# Fitting a nanobody to a charged surface on a zinc finger domain

A surface that mixes charged and oily groups poses a chemical problem: a binder must cover the oily patches without stranding polar groups that water would otherwise satisfy. Here the target was a bacterial CHC2 zinc finger domain-containing protein, and the site lay mostly on its helices. All structures and binding effects were computed rather than measured, and they may be mistaken.

Target: MARIPDSEIERLRVEVSLARLVEASGVKLVQRGAEMVGACPFHADDTPSLSVSVAKNLFRCFGCDAGGGPIDWMMKREGVSFRHAVELLR

Starting nanobody: QVQLVESGGGSVQAGGSLRLSCAASGNISLVLGMGWFRQGPGKEREGVASIISRNGKTYYTDSVKGRFTISQDNAKNTIYLQMNSLKPEDTAMYFCAGAPGMFITEIREEDFNYWGRGTQVTVSS

Predicted complex (target, then binder):
């Protein structure tokens, strides 16, 4: 079971734009103060409950407990393991 | 580098209790969740319980629900596994594991990047 290097994890968390990844997956984001908001794709969402911080490169959903960085987004959105998500983001 | 050190293993009779501890050290900001795995004699390693560090949400494999409780003390960077009503089938090497992601509901090995050396739990009938 090969360990993914810490530096690669840190690099992906900083260098992959979460906002771009979220929009590429079909979620429209609009600026609301310091954050961008949109409809969460991980649960039925009639109101915008997904919040993306560009400064922190993190998302969270106030309607369902989804959250994390770009690796976590990829894992949940594509239904893949952590290792597979890292491979997709390289 | 993240290091995980388990303690609290031992021998106990069926129906007894044990509490495992796992202390994390090093670059722990990389660890977003933690869990316990176990490997019994002649079996593949299986997930037991997991906890998301940020919100404290816990998940369990079906065979331990109601008997085992995972918990955390974030000030000490430590998780625990309280094991009650132990059965001979719970005999295994128990491993602490750390996840760099938050989606650890299914407690699968491929979602964990960091591993302890394990502590033995033996439950005699």
């Amino acid at each position: 079971m090969a360990r993914i290097p810490d530096s690669e994890i840190e690099r992906l968390r900083v260098e992959v734009s979460l906002a771009r990844l979220v929009e590429a997956s079909g979620v429209k984001l609009v600026q609301r103060g310091a954050e961008m908001v949109g409809a969460c794709p991980f649960h039925a969402d009639d109101t915008p409950s997904l919040s993306v911080s560009v400064a922190k490169n993190l998302f969270r959903c106030f309607g369902c407990d989804a959250g994390g960085g770009p690796i976590d987004w990829m894992m949940k959105r594509e239904g893949v393991s952590f290792r597979h998500a890292v491979e997709l983001l390289r | 580098q993240v290091q995980l050190v388990e303690s609290g293993g031992g021998s106990v009779q069926a129906g007894g209790s044990l509490r495992l501890s796992c202390a994390a050290s090093g670059n722990i900001s990389l660890v977003l969740g933690m869990g316990w795995f176990r490997q019994g004699p002649g079996k593949e390693r299986e997930g037991v319980a997991s906890i998301i560090s940020r919100n404290g949400k816990t998940y369990y494999t079906d065979s331990v629900k109601g008997r085992f409780t995972i918990s955390q003390d974030n000030a000490k960077n430590t998780i625990y596994l309280q094991m009650n009503s132990l059965k001979p089938e719970d005999t295994a090497m128990y491993f602490c594991a750390g996840a760099p992601g938050m989606f650890i509901t299914e407690i699968r090995e491929e979602d964990f990047n960091y591993w302890g050396r394990g502590t033995q739990v033996t439950v005699s009938s």

Numbering runs sequentially along each chain, not by an antibody scheme. Every mutation was in the binder and was made on the current lead, the best design up to that point.

## CDR3 and the surface around target D72 and S81

Round 1 tried M102S. The methionine had rested against target G67, and its backbone had hydrogen-bonded to target D72. The prediction flagged a possible loss of affinity. No reliable bound arrangement emerged, perhaps because serine was too short to cover the surface that methionine had.

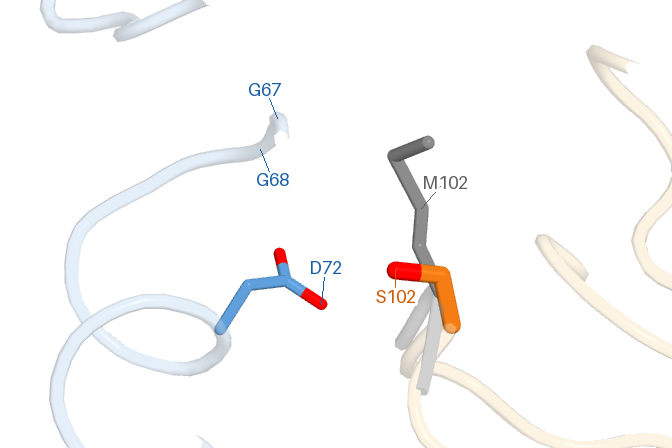
M102S near target G67, G68 and D72, with the old side chain gray, the new one orange and target residues blue. Here and below, any dashes link polar atoms that lie close in one sampled model; the description keeps to bonds found in a majority of the models.

Round 2 made E110D, where the glutamate had leaned on target S81. Recognition was predicted to improve, and this became the current lead. The aspartate only grazed target S81, F82 and R83. Keeping the charge on a less flexible side chain may have helped, though the contacts offered no clear explanation.

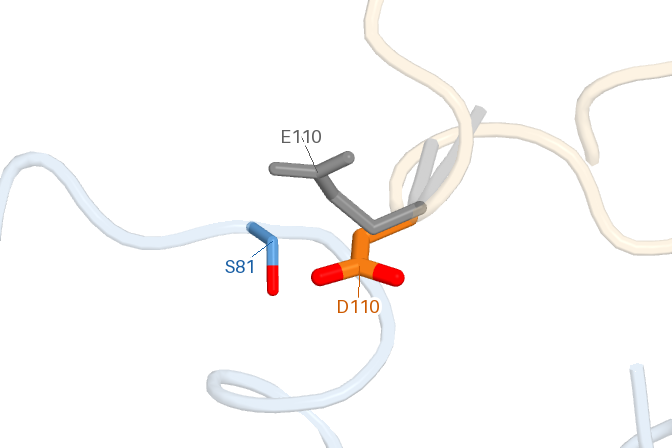
E110D beside target S81.

Round 3 repeated M102S on the new lead, where methionine still met target G67 and D72. In the model, this binder underperformed the lead. Its placement was again uncertain, so D110 had evidently not compensated for the smaller side chain.

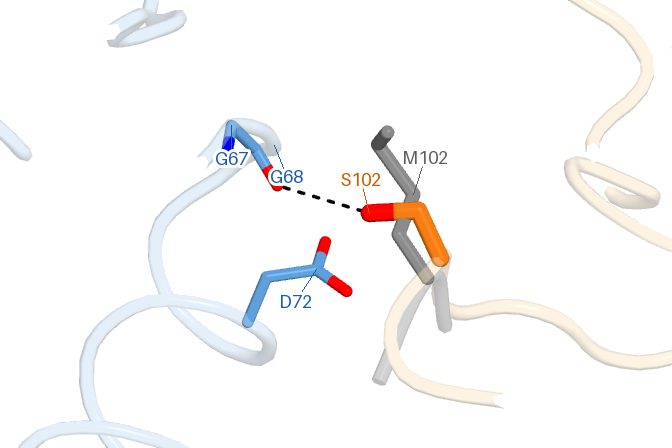
M102S with target G67, G68 and D72.

Round 4 tested F103I. The ring had lain against target F59, A66, D72, M75 and K76. The mutant was predicted to be a poorer binder and could not be placed reliably. Isoleucine, branched near the backbone, probably could not span that broad patch.

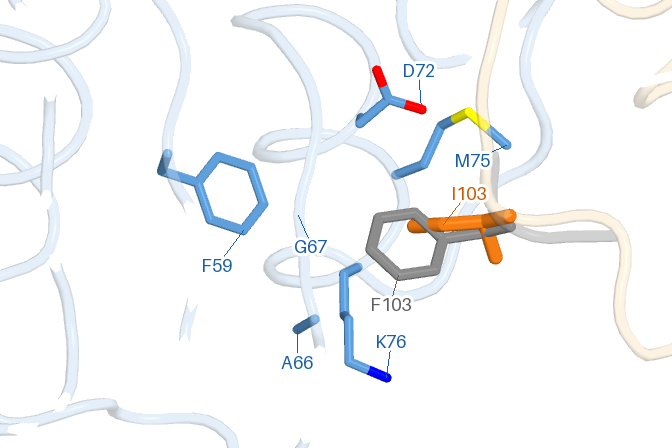
F103I among target F59, A66, G67, D72, M75 and K76.

Round 5 replaced the same ring through F103M. This counted as a downgrade to predicted binding. Methionine touched target A66, D72 and K76 and made a backbone hydrogen bond to D72, but missed F59 and M75, while neighboring contacts shifted. A flexible chain apparently replaced a flat ring only in part.

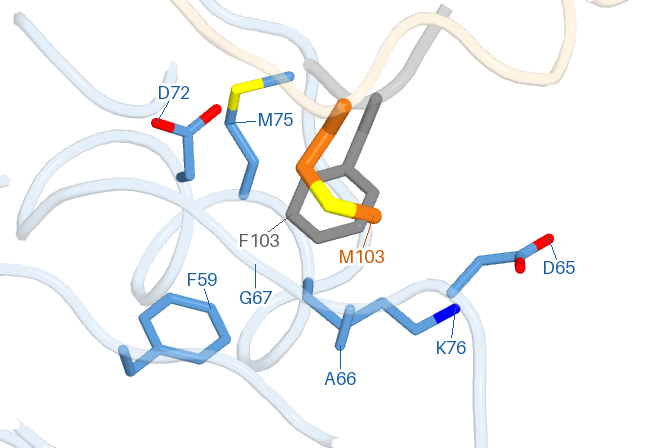
F103M among target F59, D65, A66, G67, D72, M75 and K76.

Round 6 introduced E109D at a glutamate that had just brushed target M1. Predicted binding was about as tight as before, and the lead was retained. The aspartate made no lasting contact, suggesting that little depended on this side chain's reach.

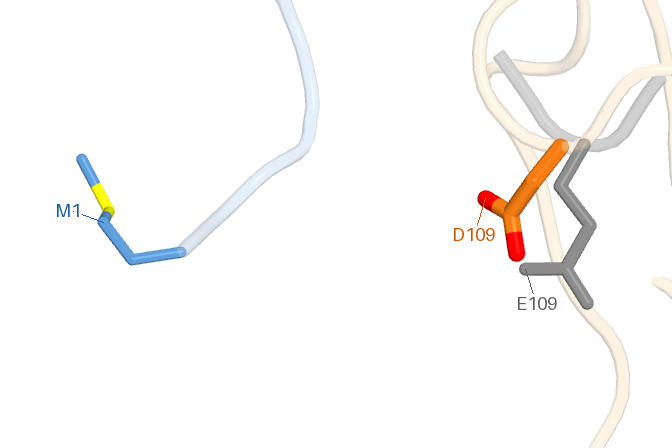
E109D near target M1.

## The CDR1 and CDR2 flanks and the CDR3 core

Round 7 made R54L in CDR2, where the arginine had sat near the like charge of target R60. The calculation pointed to a possible drop in affinity and gave no dependable pose. Any relief from repulsion may have been outweighed by putting an oily group in charged surroundings.

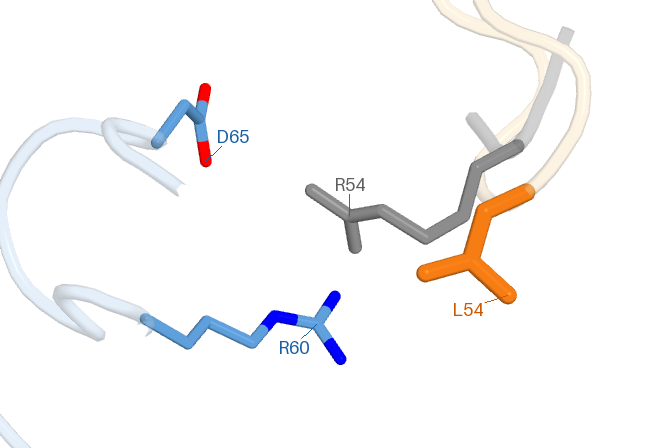
R54L near target R60 and D65.

Round 8 tried D111M. The aspartate had hydrogen-bonded to the backbone of target F82. Recognition was predicted to deteriorate sharply, and the model found no convincing complex. A carboxylate accepts a hydrogen bond from a backbone NH far better than methionine can, which probably explained the loss.

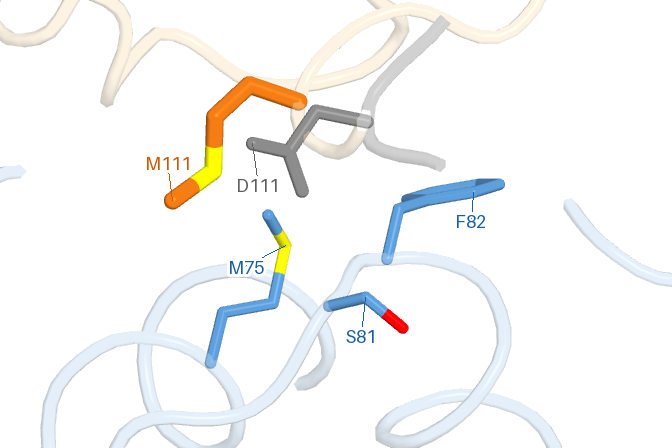
D111M beside target M75, S81 and F82.

Round 9 combined L32K and R54S. The leucine had skimmed target R13 and D72, and the arginine had neighbored target R60. The modelled binder performed like the lead and was not kept. K32 grazed target R13, and S54 made no steady contact. Binder W115 gained target M1, while M102 lost target G67 and F103 lost target F59. Arginine thus seemed dispensable at 54, at least with a small polar replacement and K32 present.

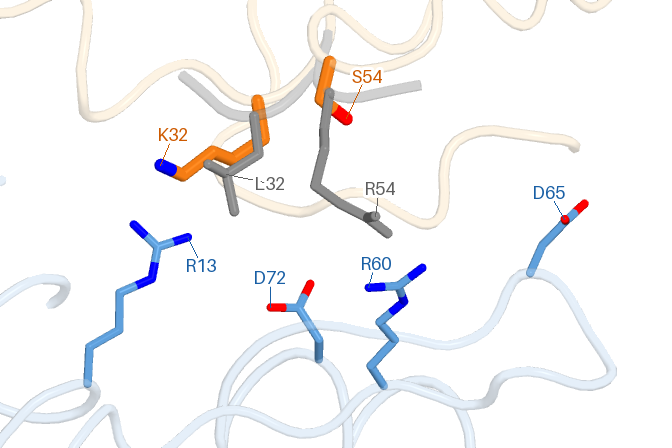
L32K and R54S with target R13, R60, D65 and D72.

Round 10 paired F103L with D111N, altering the ring on the patch around target M75 and the hydrogen bond to target F82. The result was predicted to be a far poorer binder, with no trustworthy pose. Losing either the ring or the charge could have been responsible, and the pairing left their shares unknown.

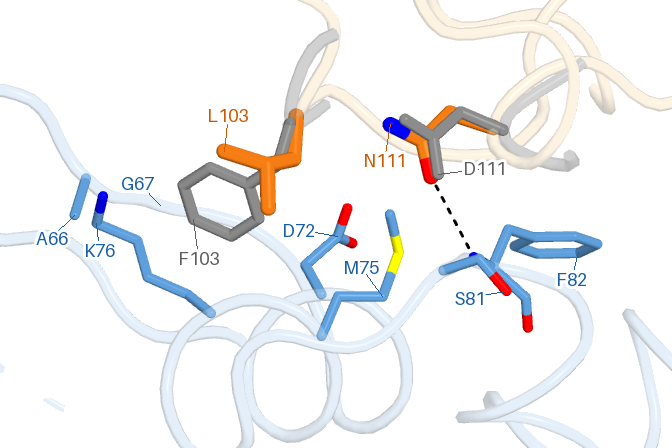
F103L and D111N with target A66, G67, D72, M75, K76, S81 and F82.

Round 11 made A99F at an alanine with no steady target contact. It was an upgrade to predicted binding and became the lead. The new ring also lacked a steady contact, but binder M102 gained target G68, E109 gained target M1, and F103 traded target M75 for G67. The ring may have acted indirectly, by bracing CDR3.

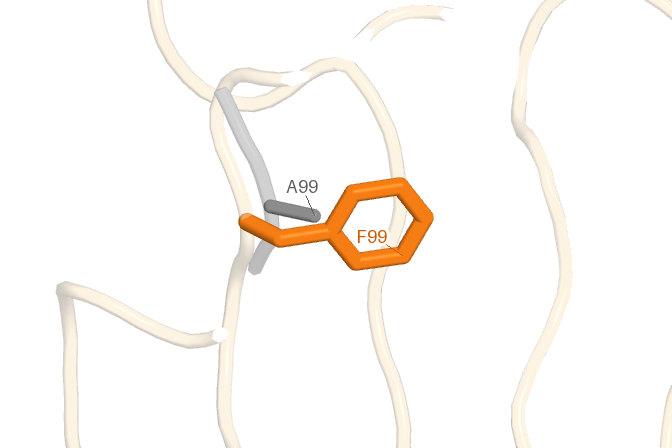
A99F, with no target residue close enough to be drawn.

## The target's first helix and the adjoining CDR3 contacts

Round 12 tested L30M in CDR1, where leucine had touched only target D6. Binding was predicted to be tighter, and the mutation was carried forward. Methionine lay across target D6, I9 and E10, while binder N27 gained a hydrogen bond to D6 and Y114 settled against it. The longer, unbranched chain probably followed the helix surface more closely.

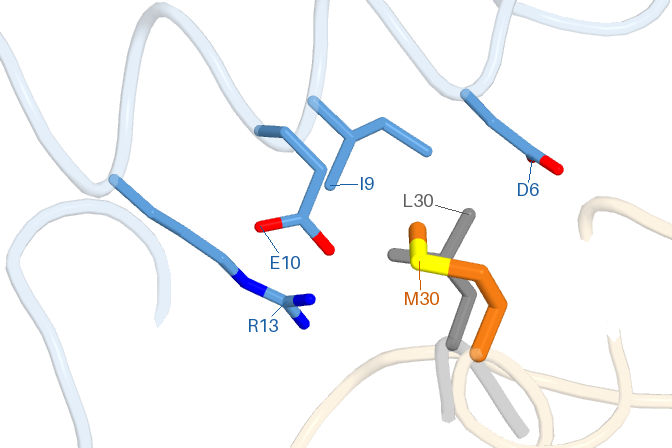
L30M against target D6, I9, E10 and R13.

Round 13 combined F103E and N113S. The ring had covered target A66 and G67, and the asparagine had contacted target R3 and I4, hydrogen-bonding to the I4 backbone. The prediction flagged a large loss of affinity, and no credible pose remained. Glutamate may have been repelled by target D72, and serine may have fallen short of I4, but neither was tested alone.

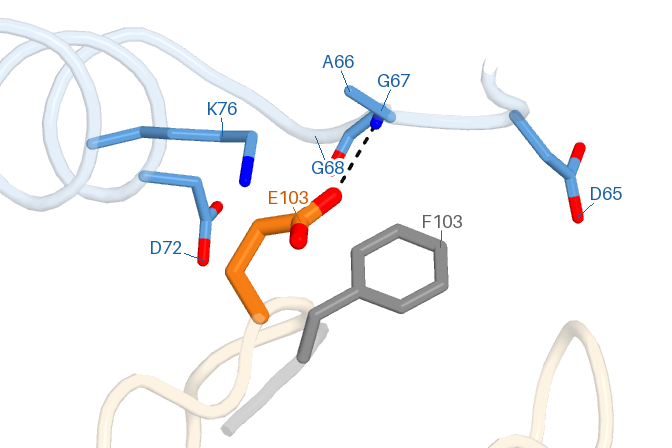
F103E among target D65, A66, G67, G68, D72 and K76.

Round 14 joined M30Y with D111Y. The methionine had spanned target D6, I9 and E10, and the aspartate had bonded to the target F82 backbone. Recognition was expected to worsen greatly. Y30 missed target I9, and Y111 lay against target S81 without the F82 bond. Hydrogen bonds from binder N27 to target D6 and from binder D110 to the target R83 backbone also vanished. Either bulky ring might have disturbed the fit.

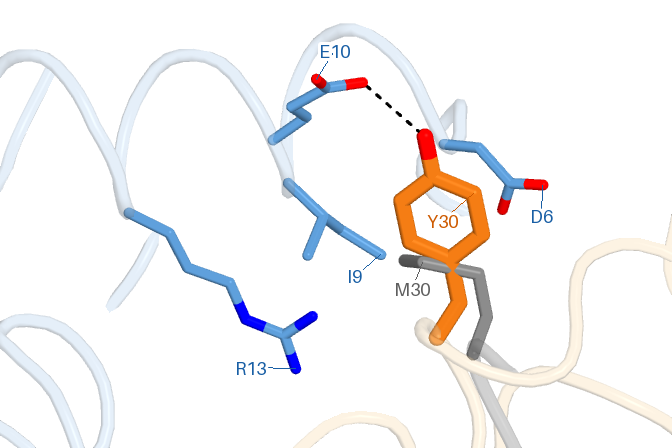
M30Y against target D6, I9, E10 and R13.

## Beside target R13, D72 and F82

Round 15 brought together L32K and M102S. The leucine had brushed target R13, while the methionine had lain on target G68 and D72, with a backbone hydrogen bond to D72. This binder outperformed the lead in the prediction, and both mutations were kept. K32 had no steady contact, but S102 retained the backbone bond and added another hydrogen bond to target D72. Binder F103 moved from target G67 back to M75.

A hydroxyl suits a carboxylate, yet M102S alone had twice lowered predicted binding. Its value therefore seemed to depend on context, perhaps on K32 or the newly acquired F99 and M30. Neither mutation could take sole credit.

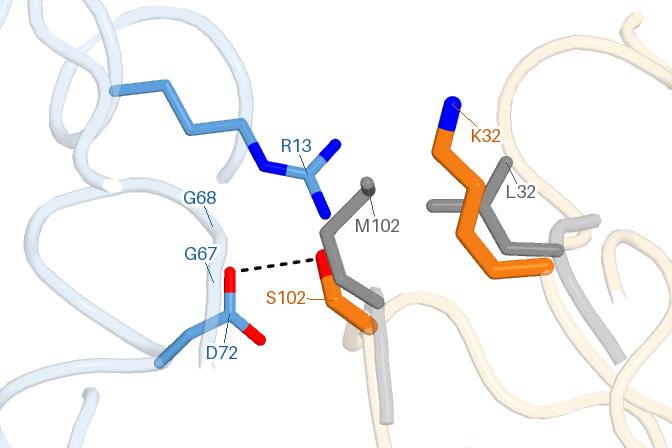
M102S and L32K with target R13, G67, G68 and D72.

Round 16 tried D111E at the aspartate that touched target S81 and bonded to the F82 backbone. The mutant was predicted to be on par with the lead and was not adopted. Glutamate preserved both contacts, and binder D110 gained contacts with target M1 and S81. The carboxylate apparently mattered more than its exact reach.

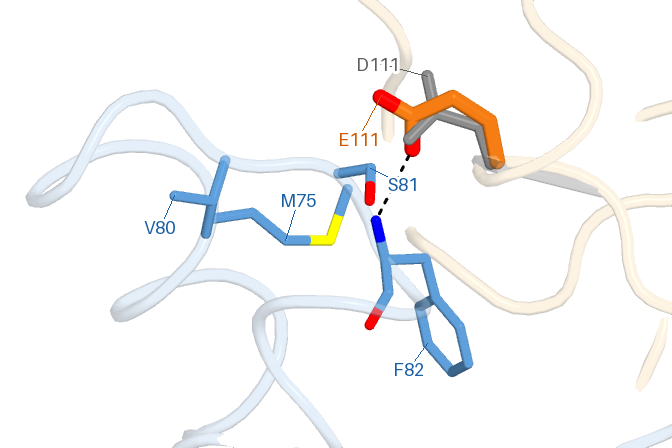
D111E beside target M75, V80, S81 and F82.

Round 17 made G101L, at a glycine that had lightly touched target R13, D72 and F82. This was a severe downgrade to predicted binding. Leucine pressed against target I71, D72, M75 and F82, and binder N113 gained F82, but binder F103 lost M75. Despite the added contacts, leucine may have crowded the loop or disfavored a backbone shape that glycine allowed.

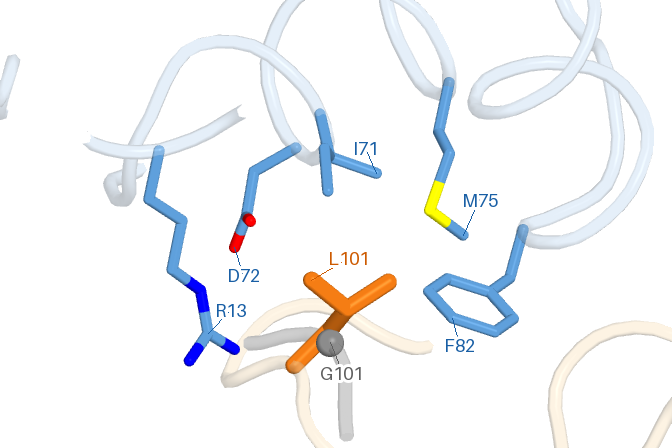
G101L among target R13, I71, D72, M75 and F82.

## The assembled interface

The best design came from round 15 and carried L30M, L32K, A99F, M102S and E110D. It was predicted to bind far better than the starting nanobody, with a confidently modelled interface in which binder F99 now touched target M75.

Final nanobody: QVQLVESGGGSVQAGGSLRLSCAASGNISMVKGMGWFRQGPGKEREGVASIISRNGKTYYTDSVKGRFTISQDNAKNTIYLQMNSLKPEDTAMYFCAGFPGSFITEIREDDFNYWGRGTQVTVSS

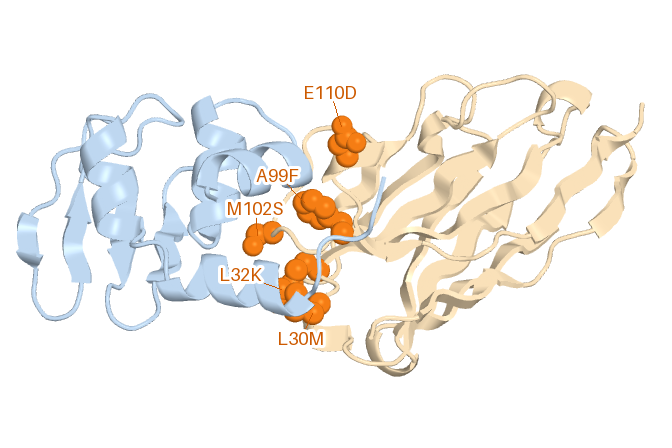
The final complex, with the target pale blue, the binder pale orange and side chains that differ from the start as orange spheres.

The predictions favored a binder built around CDR3: phenylalanine at 103 over target D72, M75 and K76, glycine at 101, and a carboxylate at 111 facing the target F82 backbone. They also preferred phenylalanine at 99, aspartate at 110, and methionine at 30 along the first helix. Serine at 102, bonded to target D72, was favored only in the later design alongside K32. Binder P100, N113 and Y114 kept their contacts near the target's N-terminus, although none was tested alone.

The models argued against replacing the ring at 103 with an aliphatic chain, removing the carboxylate at 111, or placing leucine at 54 or 101. Close fit and well-matched hydrogen bonds appeared to count for more than added oily surface.